The starting design was a 68-residue minibinder that laid its third helix across a largely hydrophobic patch of its target, a type II toxin-antitoxin system RatA family toxin from a Gammaproteobacteria bacterium.

Target: MPAHATRRTLPWSCEQLFDLAADVERYPEFIPGWQNVRVLERSNNRLTVEQCLGLGPLQHCFTSSAVLERPSRLTVSSSDEPFRELHIEWLFEAAGNHCITTLTVSLEIDNPLLENAAETLFILGSDDIIARFEQRAREVFGVNHDNSRE

Starting design: MKSMEELIKEYAEKFIEKYKSGGEVDVRKELIEAIKEFKKIDPDDSMEGRNNRILLLYYIFIELIKNQ

The two are predicted to dock like this:
């Protein structure tokens, strides 16, 4: 699958946004379909993470590795079933008082039916995830750009 | 009256039965059509309405994993 990228320029520091993205155990609070996230191991700039995706009693859990390069990059990868390869990258680039935030997803699954379903989910989901990430940032850090004066 | 979880399950299972029946199918096109059909009964474009469509896709994906 070609990589899919979604990008927003957000009115917080890249440090704030990186730290929000790295707090993976809070994802179930604001991302639909994320039922549970556990950090199984933390070592240097790496996390081993188990996340469970689903609806009600129906769920699928898998393990991923996260590499933290604070404040600019968070990379998540997995080869756990069903993925031959799952790669997710958060990129944070400072732009004055703003942070250009890019979420990139690519995946490969040997079963073409599963691959197309996953691609549809992650393409539509990544656009939604970055919007929810922005909303969560407003809740956590508050509104501090010029639109708030109107 | 069916709950939103029951509706999501119902629409996901219709999609899955179609692919279990065999034949050549454009999976991406059929997923998009499943979302469109679901929007007829849940047309809300708020964040909550988008949640339900994302959850439909999760349901389909997980069921396909179980049936591979």
């Amino acid at each position: 699958m070609p990589a899919h990228a979604t990008r927003r320029t957000l009115p917080w520091s890249c440090e704030q946004l990186f730290d929000l993205a790295a707090d993976v155990e809070r994802y179930p609070e604001f991302i639909p379909g994320w039922q549970n996230v556990r950090v199984l191991e933390r070592s240097n700039n790496r996390l081993t993470v188990e996340q469970c995706l689903g609806l009600g009693p129906l769920q699928h859990c898998f393990t991923s590795s996260a590499v933290l390069e604070r404040p600019s990059r968070l990379t998540v990868s997995s080869s756990d079933e069903p993925f031959r390869e799952l790669h997710i990258e958060w990129l944070f680039e400072a732009a004055g008082n703003h942070c250009i935030t890019t979420l990139t997803v690519s995946l490969e699954i040997d079963n073409p039916l599963l691959e197309n379903a996953a691609e549809t989910l992650f393409i539509l989901g990544s656009d939604d995830i970055i919007a929810r990430f922005e909303q969560r940032a407003r809740e956590v850090f508050g509104v501090n750009h010029d639109n708030s004066r109107e | 009256m069916k709950s939103m979880e029951e509706l999501i399950k119902e629409y996901a299972e219709k999609f899955i039965e179609k692919y279990k029946s065999g034949g050549e199918v454009d999976v991406r096109k059929e997923l998009i059509e499943a979302i469109k059909e679901f929007k007829k009964i849940d047309p809300d474009d708020s964040m909550e309405g988008r949640n339900n469509r994302i959850l439909l896709l999760y349901y389909i994906f997980i069921e396909l994993i179980k049936n591979q």

Binder Phe61 sat among target Phe83, Ile109 and Leu121, while Arg50 and Asn51 reached a charged edge at target Asp128 and Arg132. All structures and outcomes here were computed, not measured. Each round modified the parent, the best design so far. Residues are the binder's unless marked as the target's.

## Round 1

Lysine went in place of Leu31, arginine in place of Leu64 and methionine in place of Gln68. Leu31 had touched target Ala117 and Thr120, Leu64 had grazed target Leu113, and Gln68 had hydrogen-bonded to target Glu81. The modelled interface deteriorated sharply, leaving no reliable pose. Two new charges beside a nonpolar surface may have been responsible.

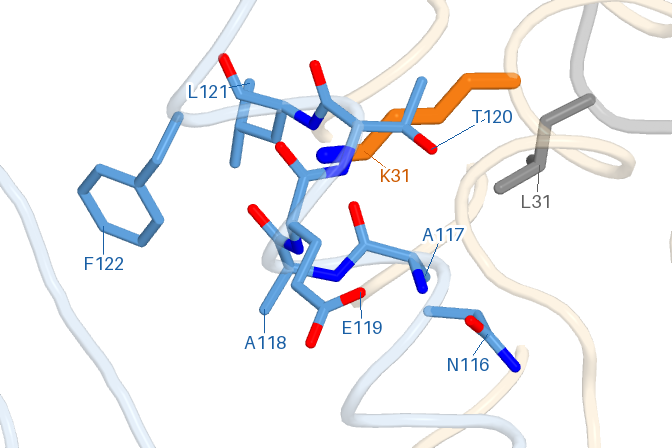
Lysine in place of Leu31, overlaid on the parent's pose near target Ala117 and Thr120, with the old side chain gray, the new orange and target residues blue. Throughout, dashed lines are the polar contacts of just the one model drawn; some don't hold up in repeat predictions, and the text doesn't count them.

## Round 2

Methionine was tried in place of Leu31, with threonine in place of Tyr59, which had rested on target Leu55 and Leu58. The modelled interaction got stronger, and this became the parent. Met31 retained target Ala117 and Thr120, while Thr59 only brushed the leucines. Flexible, nonpolar methionine plausibly suited its site, but the contacts did not explain the gain.

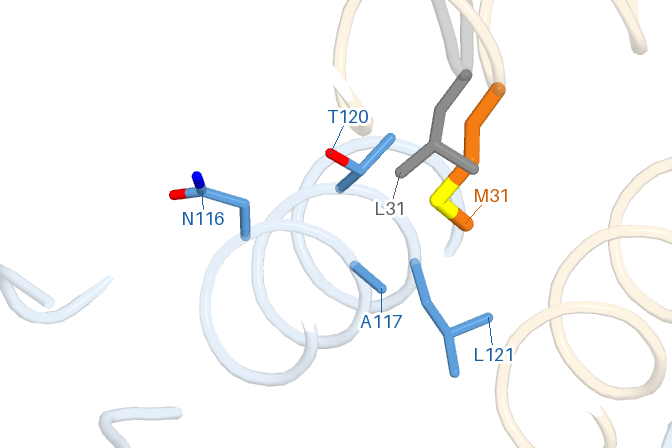
Methionine in place of Leu31, near target Ala117 and Thr120.

## Round 3

Glutamate went in place of Arg28 and methionine in place of Arg50. The arginines had formed salt bridges with target Glu119 and Asp128, respectively. The modelled interaction got weaker. Both bridges vanished and the replacements made little contact, suggesting that at least one charge pair had helped.

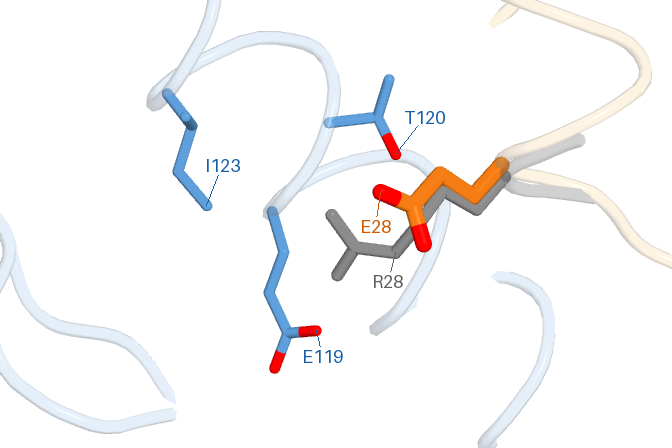
Glutamate in place of Arg28, near target Glu119 and Thr120.

## Round 4

This round put methionine in place of Phe61, which had touched target Ile109, Ala117, Ala118 and Leu121, and aspartate in place of Glu63, which had touched target Leu58. The modelled interface deteriorated greatly, and the binder could not be placed with confidence. Methionine may have filled the ring's space poorly, although aspartate could share the blame.

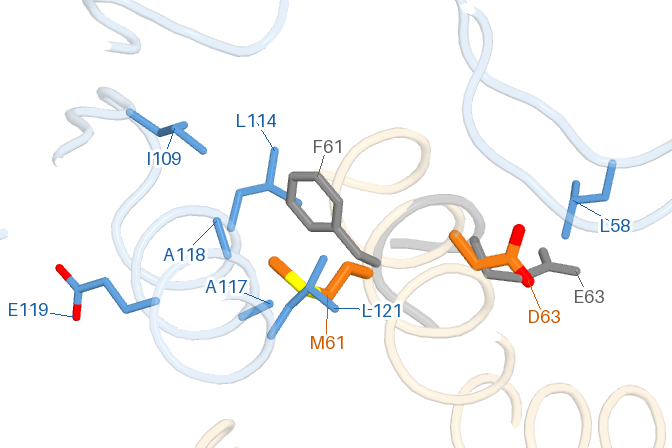
Methionine in place of Phe61 and aspartate in place of Glu63, overlaid on the parent's pose near target Leu58 and Leu121.

## Round 5

Histidine in place of Leu55, a neighbour of target Pro32, accompanied aspartate in place of Phe61 in its hydrophobic pocket. A far weaker modelled interaction followed, without a dependable pose. Burying a carboxylate among nonpolar side chains was probably costly.

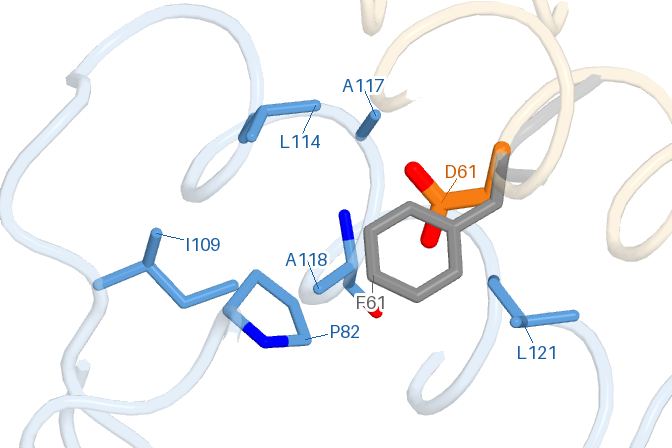
Aspartate in place of Phe61, overlaid on the parent's pose near target Ile109 and Leu121.

## Round 6

Proline went in place of Arg28, arginine in place of Tyr58 and tyrosine in place of Glu63. Arg28 had paired with target Glu119, Tyr58 had covered target Gly33, Leu53 and Leu121, and Glu63 had met target Leu58. The modelled interface deteriorated badly, and its geometry became uncertain. Proline, which cannot form a salt bridge, may also have disturbed the second helix.

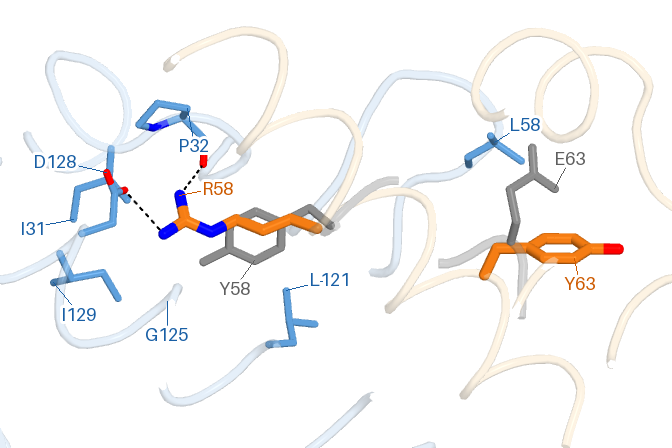
Arginine in place of Tyr58 and tyrosine in place of Glu63, near target Pro32 and Leu58.

## Round 7

The substitutions were valine in place of Ile62, which had lain against target Leu58, Gln59 and His60, and arginine in place of Gln68, by then hydrogen-bonded to target Asn111. The modelled interaction was essentially unchanged, so the parent stayed. Val62 kept all three neighbours, while Arg68 lost the bond. Extra packing elsewhere may have compensated.

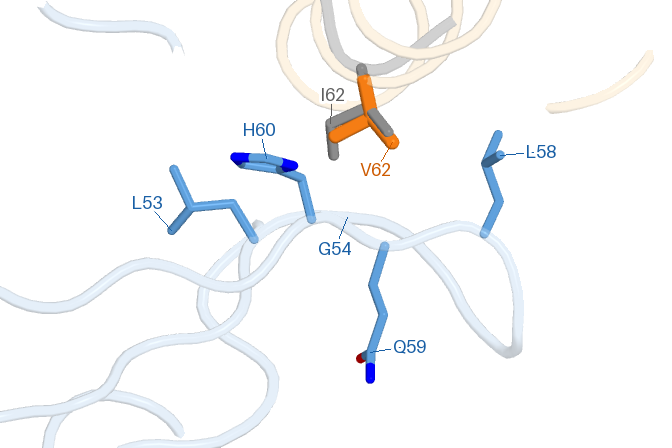
Valine in place of Ile62, near target Leu58, Gln59 and His60.

## Round 8

Valine went in place of Leu57, which had contacted target Leu121 and Leu124, and arginine in place of Lys66, which had touched target Leu58 and hydrogen-bonded to the backbone of target Gln59. The modelled interaction got much weaker, with no trustworthy pose. Valine's shorter reach and lower helix propensity offered one possible explanation.

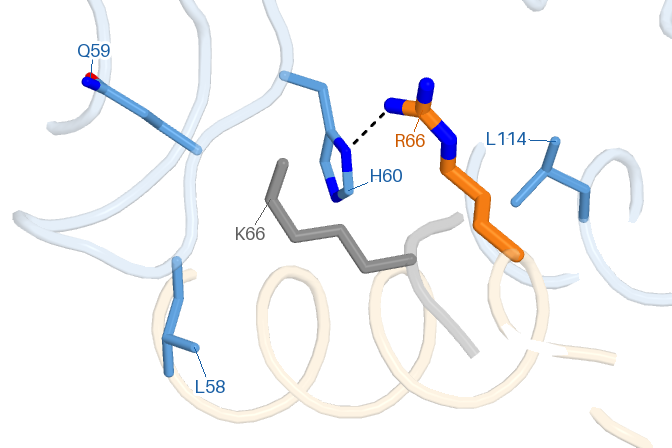
Arginine in place of Lys66, near target Leu58 and Gln59.

## Round 9

Isoleucine in place of the pocket residue Phe61 was paired with aspartate in place of Glu63, beside target Leu58. The modelled interface deteriorated severely. Ile61 retained only target Ala117, and Asp63 had no lasting contact. Hydrophobic character alone apparently could not replace the ring's reach.

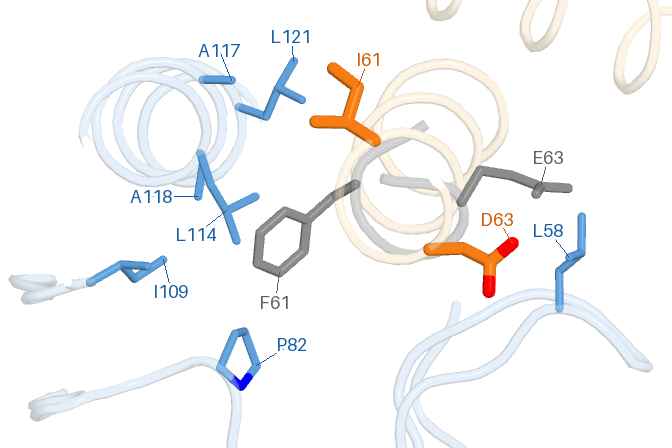
Isoleucine in place of Phe61 and aspartate in place of Glu63, near target Leu58 and Ala117.

## Round 10

Isoleucine went in place of Lys9, which had skimmed target Leu55 and Pro57, and serine in place of Met47, which had leaned on target Ala131, Arg132 and Gln135. The result was a much weaker modelled interaction. Ile9 packed against both neighbours, but Ser47 made only a backbone hydrogen bond to target Arg132, and Met31 changed partners. Lost packing probably outweighed the additions.

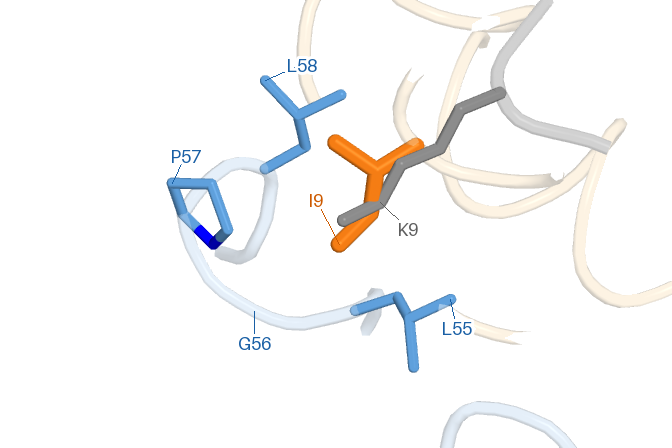
Isoleucine in place of Lys9, near target Leu55 and Pro57.

## Round 11

Aspartate went in place of both Glu5, which had touched target Leu55, and Glu48, which had grazed target Arg132. Tyrosine went in place of Ile65, amid target His60, Pro82 and Leu114. The modelled interface deteriorated markedly. Tyr65 kept those neighbours and hydrogen-bonded to target Glu81, but Arg50 lost its salt bridge and Ile62 lost target His60. The bulkier ring may have shifted the helix, and aspartate generally suits helices poorly.

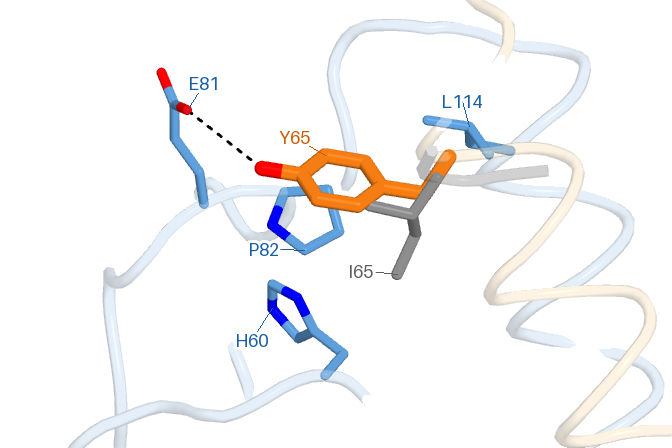
Tyrosine in place of Ile65, near target His60, Glu81 and Pro82.

## Round 12

This round combined valine in place of Ile54, arginine in place of Tyr58 and leucine in place of Lys66, whose partners had included target Asp128, Leu53 and Gln59, respectively. The modelled interaction held about level, and the parent was retained. Val54 kept target Asp128, and Arg58 hydrogen-bonded to the backbone of target Pro32, perhaps offsetting the bond lost with Lys66. Arg58 alone thus seemed an unlikely explanation for round 6.

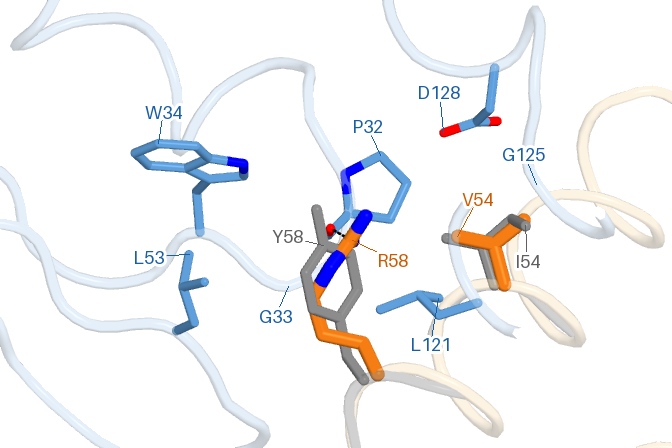
Arginine in place of Tyr58 and valine in place of Ile54, near target Pro32 and Asp128.

## Round 13

Alanine went in place of Tyr58, valine in place of Ile62 and leucine in place of Glu63. The tyrosine had covered target Gly33, Leu53 and Leu121, and the others had shared target Leu58. The modelled interface improved, and all three substitutions were carried forward. Ala58 kept target Leu121, Leu63 met target Leu58, and both Val62 and Phe61 gained target Leu53. Removing bulk may have let the helix settle closer, with leucine adding a better nonpolar match.

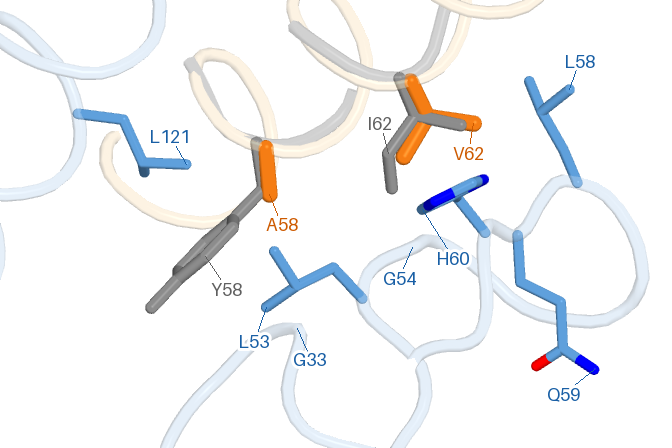
Valine in place of Ile62 and alanine in place of Tyr58, near target Leu53 and Leu121.

## Round 14

Serine went in place of Asn51, arginine in place of Phe61 and leucine in place of Lys66. Phe61 had filled its pocket, while Asn51 and Lys66 had hydrogen-bonded to target Arg132 and Gln59. The modelled interaction became far weaker, and no clear pose emerged. A charge in the pocket was the likeliest cause.

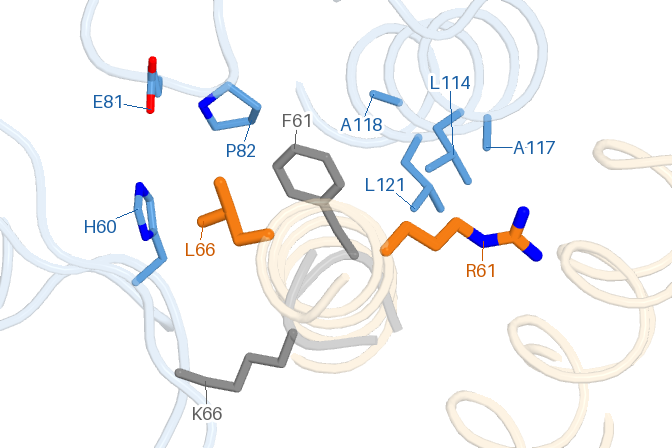
Arginine in place of Phe61 and leucine in place of Lys66, near target His60 and Leu121.

## Round 15

Alanine went in place of both Arg50, by then only brushing target Asp128 and Arg132, and Asn51, which had touched target Pro32 and hydrogen-bonded to target Arg132. A stronger modelled interaction made this the new parent. Ala50 stayed peripheral, Ala51 kept only target Pro32, and Met47 gained a backbone hydrogen bond to target Arg132. Small, helix-favoring residues may have seated this end better.

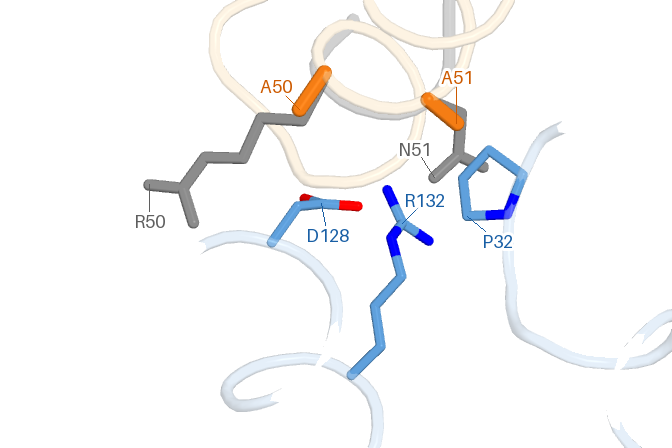
Alanine in place of Arg50 and Asn51, near target Pro32, Asp128 and Arg132.

## Round 16

Threonine in place of Phe61, whose contacts spanned the pocket, came with alanine in place of Leu63, which had rested on target Leu58. The modelled interface deteriorated steeply. Thr61 reached only target Ala117 and Ala118, and Ala63 scarcely met target Leu58. Both were probably too small to preserve the packing.

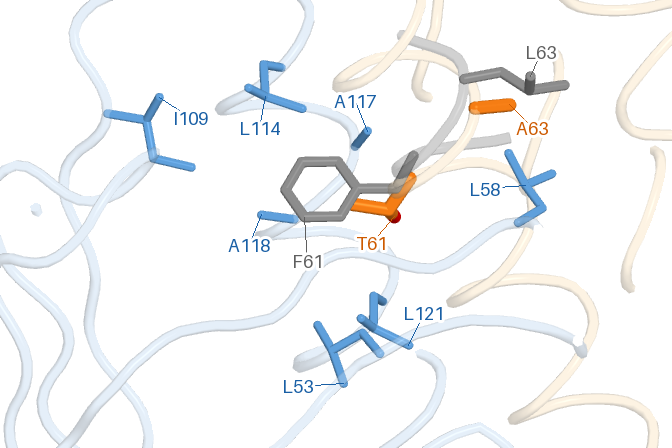
Threonine in place of Phe61 and alanine in place of Leu63, near target Leu58 and Ala117.

## What the predictions favored

The best design came from round 15 and carried Met31, Ala50, Ala51, Ala58, Thr59, Val62 and Leu63. Its modelled interface was confidently predicted and greatly improved over the start.

Final design: MKSMEELIKEYAEKFIEKYKSGGEVDVRKEMIEAIKEFKKIDPDDSMEGAANRILLLATIFVLLIKNQ

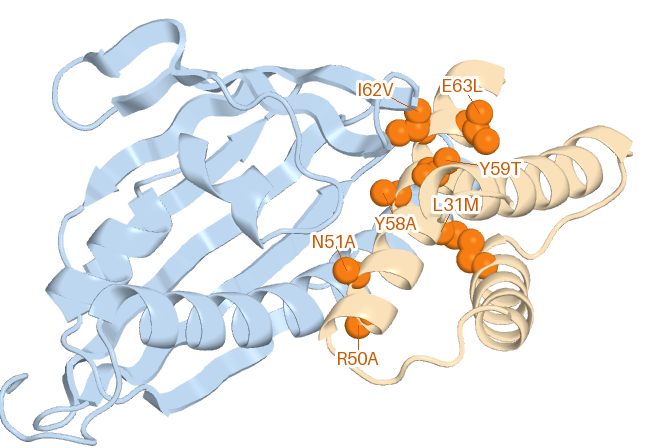
The final complex, with the target pale blue, the binder pale orange and side chains that differ from the start as orange spheres.

The predictions favored a hydrophobic third helix built around Phe61, reaching target Leu53, Phe83, Ile109 and Leu121. Every variant lacking that ring fared far worse, although each carried other substitutions too. Aliphatic side chains at binder positions 54, 57, 62, 63 and 65 extended the packing, and alanine at 50, 51 and 58 appeared to leave room for a closer fit. At the edges, the favored design kept methionine packing at 31 and 47 and a salt bridge from Arg28 to target Glu119.

Judging from these combined substitutions, the things to avoid were charged or smaller side chains at 61, added charge at 31 and 64, proline within the second helix, shortening Met47 or Leu57, and enlarging Ile65.